Nanobody mutations against a Bacteroidales pyrophosphokinase

The target is 2-amino-4-hydroxy-6-hydroxymethyldihydropteridine pyrophosphokinase from Bacteroidales.

Target sequence: MDTIEIYLGLGTNEGDRQANIDHALAALTQAGIRILTVSDIIETAPWGFEAPQNFLNCALRGQVNADVTPTALLDICKTIERDLGRKENIEFDAEGKRVYHSRPIDIDILIYGQERIDTERLTIPHKQMAERDFVMIPLRQIISEEIKSAFPELFRK

Starting nanobody, numbered sequentially along the chain: QVQLQESGGGLVQAGGSLRLSCAASGSYTPFQFMDWDRQAPGKQRELVATITKSGYAIYADSVKGRFTISRDNAKNTVYLQMNSLKPEDTAVYYCNAKLLNENGQLQFYWGQGTQVTVSS

Folding the sequences together gives this model.
């Protein structure tokens, strides 16, 4: 059975953030992703915007069967985000202004084997990831040498 | 070393119920997930249910509404309540525990399995 090494980014800033990550890991496993390694969780304070809590971010390394295409993996990630409570909540503050809420969990495909994809729906490696510490710090903890060598532009040092 | 011991299997008539238990012993890093899997003769092993450290549960479609997974963190034990059993539920049921070690690697531990046989 051929397998493809993948890397996903997880982010959350709402509710019980650790529970959101745990639920995402379990849902990914149920959907057929074999999780091999999970990075440390990093926490960043919100800056310049209204957020109820700090962000938690981590990355994971895993495997899928080769017949799980990049688009199929995207559909899996979107389904899990929706099932874990992605919804638009419309509330009003004391001044009557509309308030928008962030979703409990974001699951981003960072890397899918050694493939490079740039379509309207899907960019792999993930767009702008090399410039984002909340992606790169956790990812550097878990990246395999094989994949790191395939994407030197992401890991210039 | 983590060891898992399943119990509660046996022979039951269709429509009946069984409760499986899986007790973990050994080194006690808290488990990230605990699963029940099953394997029928000549079939591939399939995931039946998963429960997270916080108690969130996920089920395979084939058992939704009939099976309930739960855990007792103090006893490091996971349970599978199986109701409305059908002959196609006949399988060896395996407990599986997944732990993150200090290096973030997800380690897998399996029990020996317990036979569940559902007669018509």
């Amino acid at each position: 059975m051929d397998t493809i090494e993948i890397y996903l980014g997880l982010g959350t800033n709402e509710g019980d953030r650790q529970a959101n990550i745990d639920h995402a890991l379990a849902a990914l496993t149920q959907a057929g992703i074999r999780i091999l390694t999970v990075s440390d969780i990093i926490e960043t304070a919100p800056w310049g915007f209204e957020a109820p809590q700090n962000f938690l971010n981590c990355a994971l390394r895993g495997q899928v069967n080769a017949d799980v295409t990049p688009t199929a993996l995207l559909d899996i990630c979107k389904t899990i985000e929706r099932d874990l409570g992605r919804k638009e909540n419309i509330e009003f503050d004391a001044e009557g202004k509309r308030v928008y809420h962030s979703r409990p969990i974001d699951i981003d495909i960072l890397i899918y084997g050694q493939e490079r994809i740039d379509t309207e729906r899907l960019t792999i490696p993930h767009k702008q990831m090399a410039e984002r510490d909340f992606v790169m710090i956790p990812l550097r903890q878990i990246i395999s040498e094989e994949i790191k060598s395939a994407f030197p532009e992401l890991f210039r040092k | 070393q983590v060891q898992l011991q399943e119990s509660g299997g046996g022979l039951v008539q269709a429509g009946g119920s069984l409760r499986l238990s899986c007790a973990a012993s050994g080194s006690y890093t808290p488990f990230q997930f605990m699963d029940w899997d099953r394997q029928a003769p000549g079939k591939q092993r399939e995931l039946v249910a998963t429960i997270t450290k916080s108690g969130y549960a996920i089920y395979a479609d084939s058992v939704k509404g009939r099976f309930t997974i739960s855990r007792d963190n103090a006893k490091n034990t996971v349970y599978l309540q199986m109701n409305s059993l059908k002959p196609e539920d006949t399988a060896v049921y395996y407990c599986n525990a997944k732990l993150l070690n200090e290096n973030g690697q997800l380690q897998f531990y399996w029990g020996q399995g317990t036979q569940v046989t559902v007669s018509s």

All structures and outcomes here are computational predictions, and none has been tested experimentally.

With F108Y installed in CDR3, the nanobody is predicted to be a far better binder than the starting design. The phenylalanine only grazes target I35. Tyrosine lies against target R34 and hydrogen bonds to the backbone of I35, so the added hydroxyl probably anchors the ring beside this target strand. This variant becomes the working design.

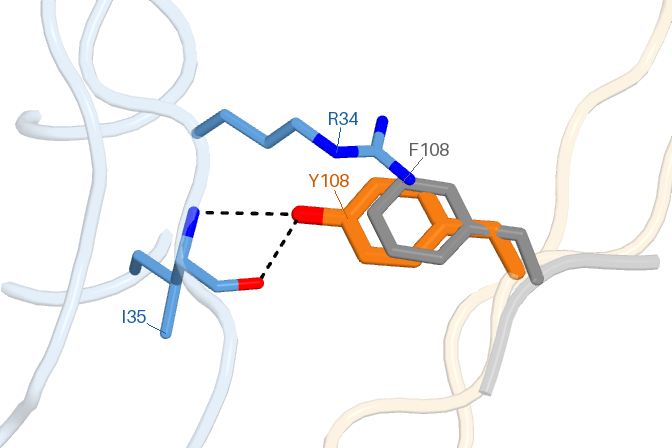
F108Y beside target R34 and I35, with the old side chain gray, the new one orange and target residues blue. These views use one predicted model apiece and draw its polar contacts as dashes; only those that persist from model to model count as bonds in the text.

The model estimates that L106G+Y108L, both in CDR3, greatly diminishes binding. In the working design, L106 rests on target I35 and forms a backbone hydrogen bond with target L36, while Y108 holds the same strand. The variant cannot be placed reliably on the target. Removing the leucine side chain and the tyrosine's ring and hydroxyl plausibly undoes that grip, but their shares cannot be separated. Both mutations are dropped.

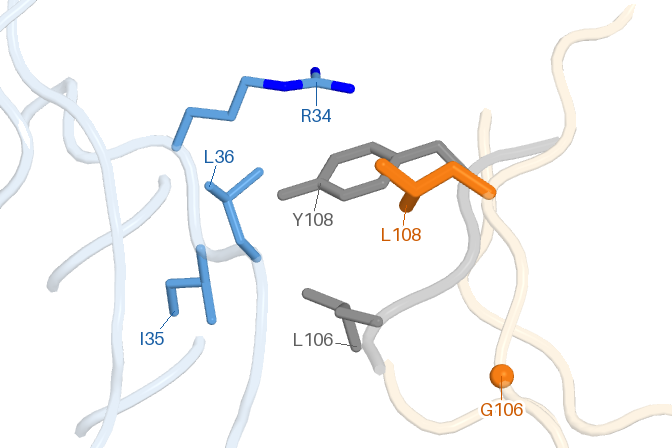
L106G+Y108L laid onto the earlier design's pose, with target R34, I35 and L36.

The complex with Y59Q+G104V is likely much looser than with the working design. Y59 in CDR2 only brushes target Q30, and G104 in CDR3 makes a backbone hydrogen bond with target V38. No dependable binding geometry emerges for the variant. A branched valine might suit that stretch of backbone poorly, but the glutamine could also be responsible. Neither is kept.

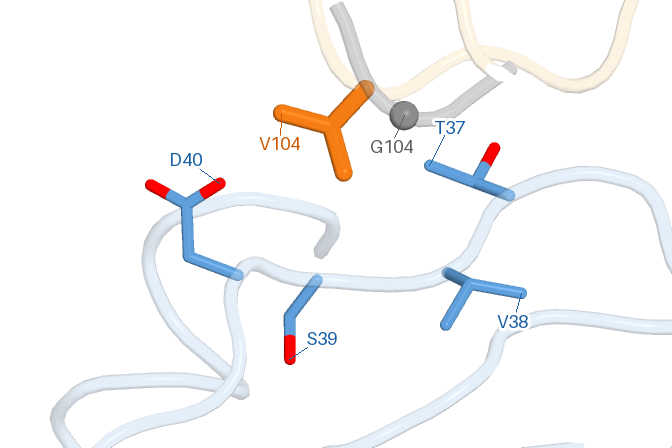
G104V with target T37, V38, S39 and D40.

For G104R+L106M, the predicted outcome against the working design is a gain. Arginine keeps the glycine's backbone bond to target V38 and reaches further, contacting target S39 and Q141, hydrogen bonding to Q141 and forming a salt bridge with D40. Methionine preserves the leucine's contacts with target I35 and L36. A long, positive side chain is a natural match for the acidic loop residue, although this pair alone cannot assign the credit. Both mutations enter the working design.

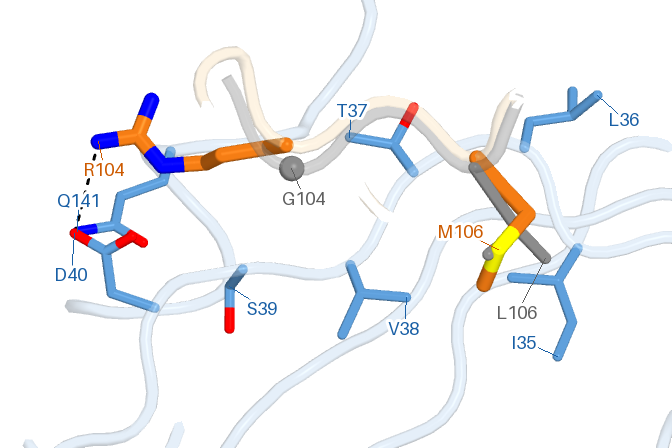
G104R+L106M with target I35 through D40 and Q141.

With T52Q+L100T, the nanobody is expected to be a far poorer binder. T52 in CDR2 sits against H23 on a target helix, and L100 in CDR3 covers target V38. The variant's position on the target is too uncertain to read contacts from. Glutamine may crowd the helix, or the smaller, more polar threonine may cover the valine badly. The working design stays as it is.

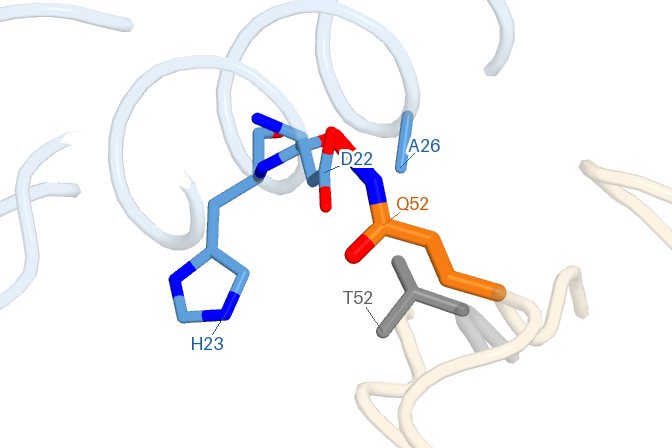
T52Q with target D22, H23 and A26.

The model estimates that T52S on its own weakens binding. Serine hydrogen bonds to target D22 but gives up the threonine's packing against H23, and binder F33 loses contact with target T29. The threonine methyl group seems to be worth more here than the new polar bond, so T52 stays.

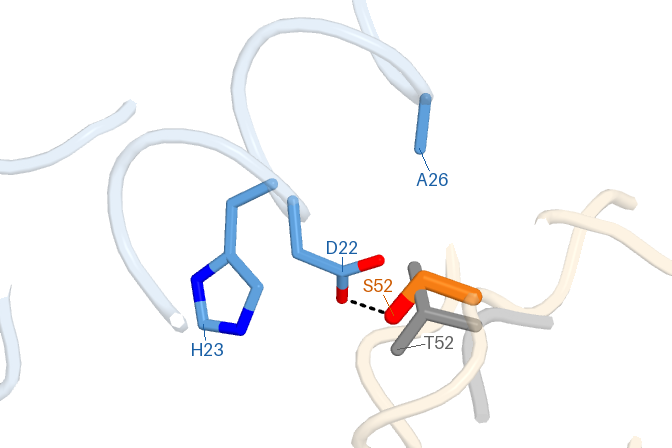
T52S with target D22, H23 and A26.

The complex bearing F33Y+M106F is likely much looser than the working design's. In CDR1, F33 lies across target L25, A26 and T29, whereas tyrosine hydrogen bonds to T29 and leaves L25. Phenylalanine at 106 keeps the backbone bond to target L36 and spreads over I35, L36 and V38. CDR2 also shifts, gaining contact with target A19 and D22 while losing A27. Two bulkier side chains may force a less favorable fit, but the contacts do not clearly explain so large a drop. The pair is discarded.

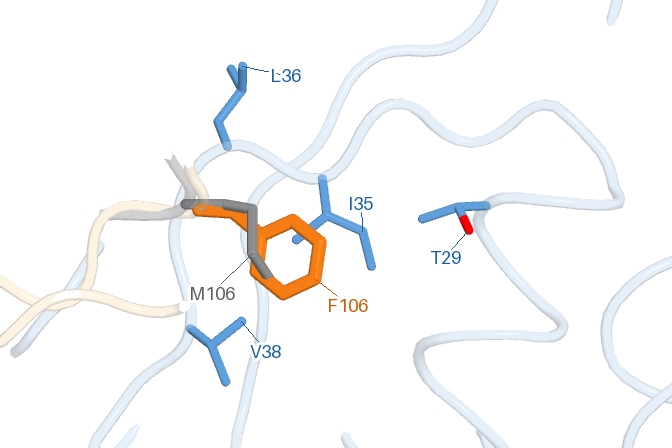
M106F with target T29, I35, L36 and V38.

The computed result for R104T is a large loss. Threonine retains the backbone bond to target V38 and the contact with S39, but the D40 salt bridge and the interactions with Q141 disappear. Binder Q105 settles against target T37, and binder F33 leaves target T29. Since the backbone bond survives, the arginine's reach and charge probably account for the difference. R104 stays.

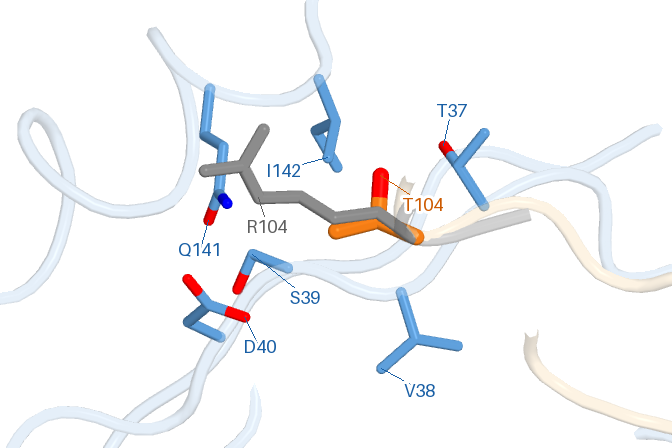
R104T with target T37 through D40, Q141 and I142.

With K53R in CDR2, the nanobody is predicted to be an equivalent binder. Lysine scarcely reaches target D22, while arginine forms a salt bridge with it. An ion pair at the edge of an interface may only just repay the cost of displacing water and ordering a long side chain. The mutation is not adopted.

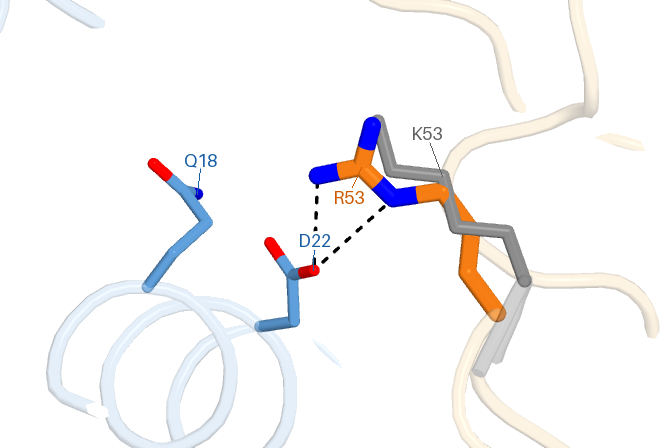
K53R with target Q18 and D22.

The model estimates that S54G, also in CDR2, leaves binding about the same. Serine has only a glancing contact with target H23, and glycine has no persistent contact at all. Binder L47, in the framework, gains a backbone hydrogen bond to target Q30, while binder F33 loses target T29. The serine side chain appears to contribute little, and the working design is unchanged.

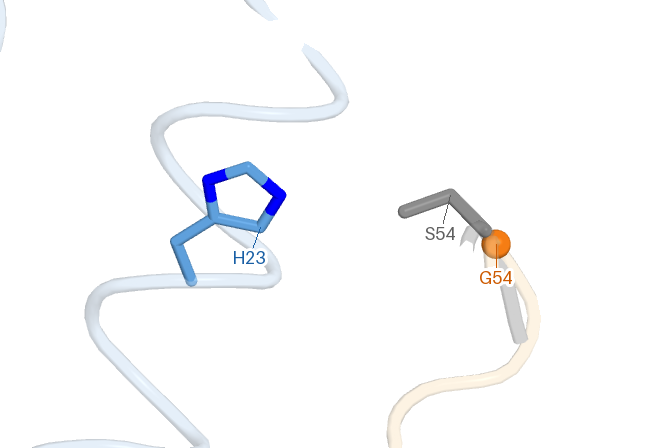
S54G with target H23.

The complex with L100I is likely no different in strength from the working design's. Isoleucine covers target V38 just as leucine does, which suggests that this spot accepts either shape of aliphatic side chain. L100 is retained.

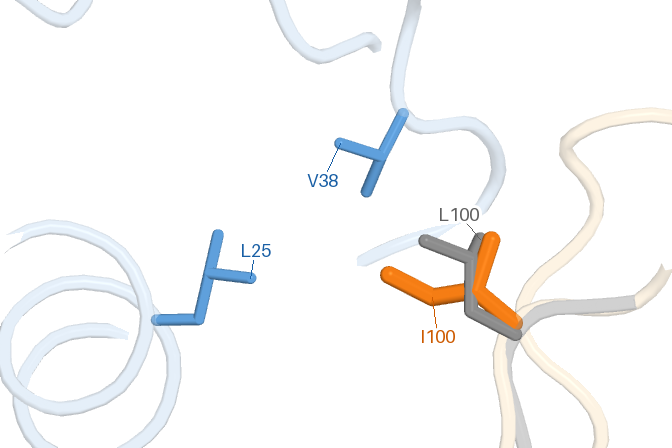
L100I with target L25 and V38.

For Q32H+Q105H, the predicted outcome is a wash. Q32 in CDR1 hydrogen bonds to target D22, and histidine there makes no lasting contact. At 105 in CDR3, glutamine skims target L36 and T37, and histidine does the same while also brushing R61. Binder L47 again gains its bond to target Q30, and binder F33 loses target T29. Unless these effects cancel, the bond from Q32 is dispensable. Neither mutation is carried forward.

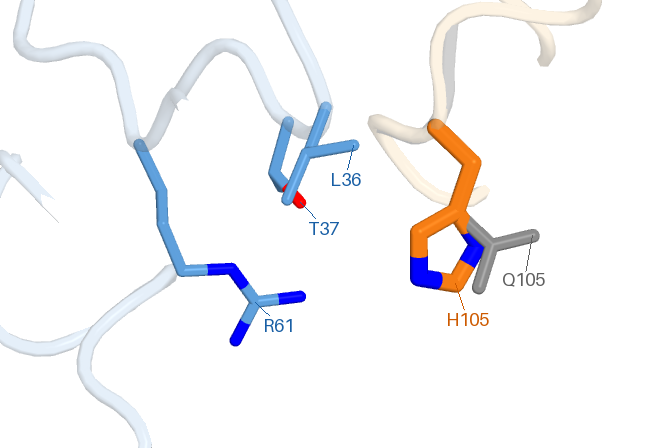
Q105H with target L36, T37 and R61.

With Y56S in CDR2, the nanobody is expected to bind about equally well. Tyrosine leans on target H23 and L84, whereas serine hardly reaches H23. Binder I58 also loses target A26 and A27, and binder R104 loses its hydrogen bond to target Q141. In exchange, binder Q32, T52 and S54 gain contact with target L25, D22 and A19, respectively. That repacking may make up for the missing ring. The working design keeps Y56.

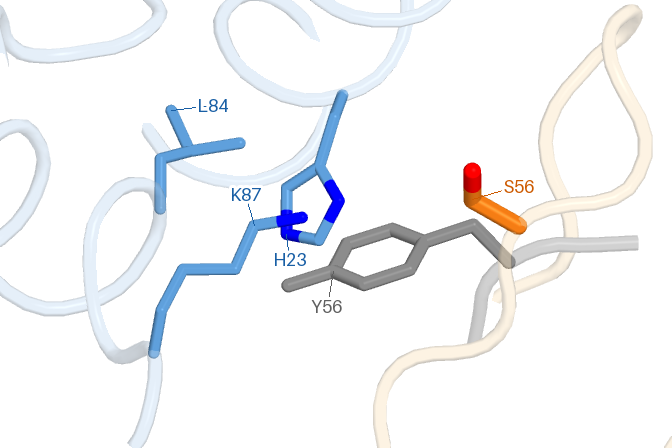
Y56S with target H23, L84 and K87.

The model estimates that F33Y alone makes no real difference to binding. This time the ring stays on target L25, A26 and T29 and adds a hydrogen bond to T29, while binder K53 forms a salt bridge with target D22. The extra polar contacts bring no evident benefit, so the mutation is set aside. This also points to M106F, alone or in combination with the tyrosine, as the source of the earlier drop with F33Y+M106F.

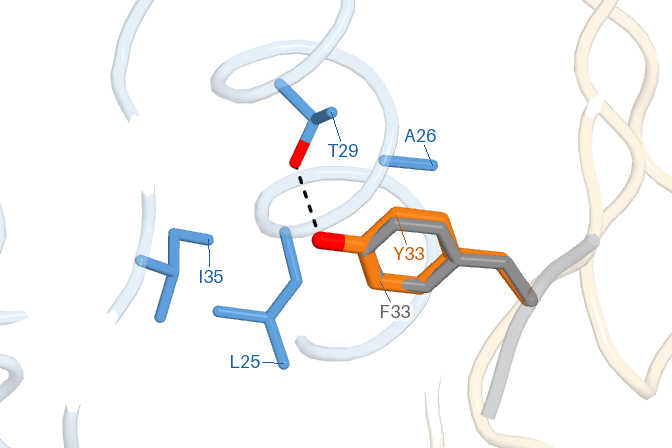
F33Y with target L25, A26, T29 and I35.

The complex with F33L is likely tighter than the working design's. Leucine keeps the phenylalanine's contacts with target L25 and A26 and lets go of T29. Around it, binder Q32 gains contact with target L25, binder T52 with target D22, and binder L47 forms the backbone bond to target Q30. A smaller hydrophobic side chain may let the nanobody seat against the helix better than either aromatic ring does. F33L joins the working design.

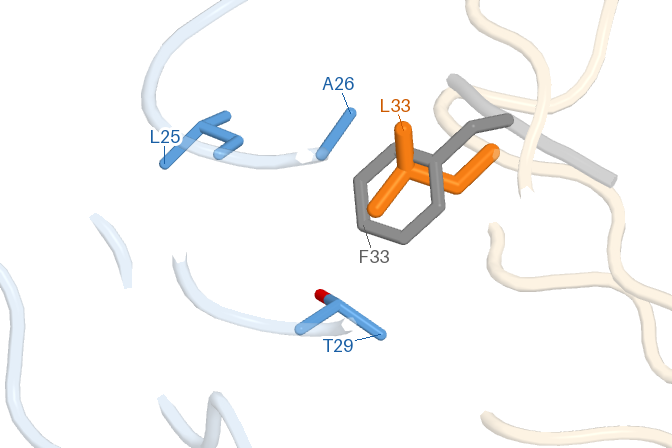
F33L with target L25, A26 and T29.

The computed outcome for I58K+L100R is roughly a tie. I58 in CDR2 covers target A26, A27 and Q30. Lysine keeps the latter two, while binder Y56 takes up contact with A26. Arginine at 100 still covers target V38, and it adds hydrogen bonds to the V38 and S39 backbone and a salt bridge with D40. Binder R104 now also presses against target D40, and binder M106 loses some packing with target L36. Gains at one site could be hiding losses at the other, or both mutations could be neutral. Neither is taken up.

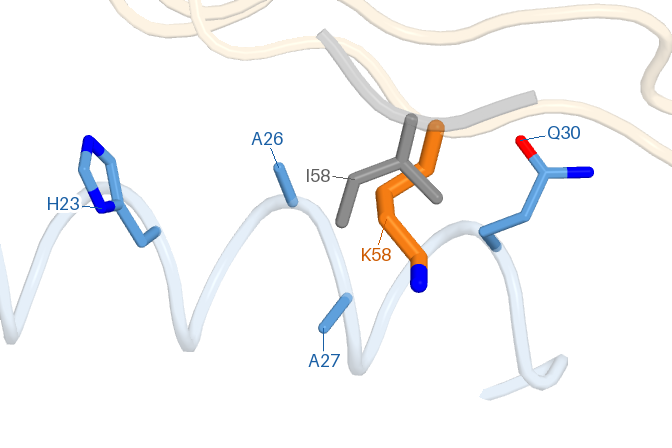
I58K with target H23, A26, A27 and Q30.

With I58F, the nanobody is predicted to be an inferior binder. Phenylalanine touches the same target residues as isoleucine, A26, A27 and Q30, but binder L33 comes away from target L25 and binder L47 loses its backbone bond to target Q30. The rigid ring probably props the nanobody slightly off the helix. I58 stays.

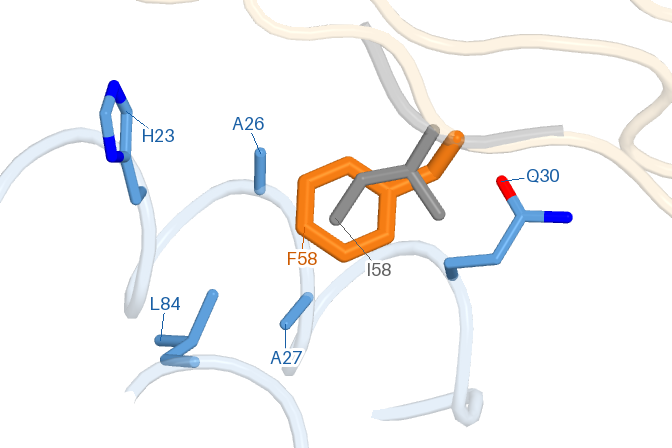
I58F with target H23, A26, A27, Q30 and L84.

The best design overall carries F33L+G104R+L106M+F108Y. It is predicted to bind far better than the starting nanobody, with a confidently modelled interface.

Final sequence: QVQLQESGGGLVQAGGSLRLSCAASGSYTPFQLMDWDRQAPGKQRELVATITKSGYAIYADSVKGRFTISRDNAKNTVYLQMNSLKPEDTAVYYCNAKLLNENRQMQYYWGQGTQVTVSS

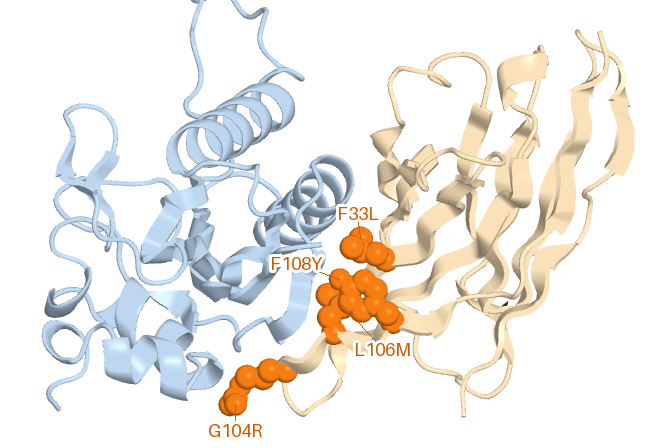
The final complex, with the target pale blue, the nanobody pale orange and side chains that differ from the start shown as orange spheres.

The predictions favor a binder that holds two neighboring parts of this target. Along the target strand from R34 to V38, they favor CDR3 backbone hydrogen bonds from positions 104 and 106, reinforced by well-matched side chains. That means tyrosine at 108 to bond with the target I35 backbone, and arginine at 104 to reach target D40 and Q141. Methionine or leucine at 106 covers target I35, and leucine or isoleucine at 100 covers target V38.

Against the target helix from D22 to Q30, the predictions favor moderately sized side chains that pack closely: leucine at binder position 33, threonine at 52 and isoleucine at 58. Binder L47 and T50 support this patch with hydrogen bonds to target Q30. Binder positions 32, 53, 54, 56 and 105 look more forgiving, and extra polar bonds to target D22 or T29 bring no predicted gain.

The changes to avoid in the binder are threonine in place of R104, serine at 52, phenylalanine at 58 and probably at 106, and stripping down 106 and 108 together. The pairs Y59Q+G104V and T52Q+L100T are also strongly disfavored, though neither loss can be pinned on a single mutation.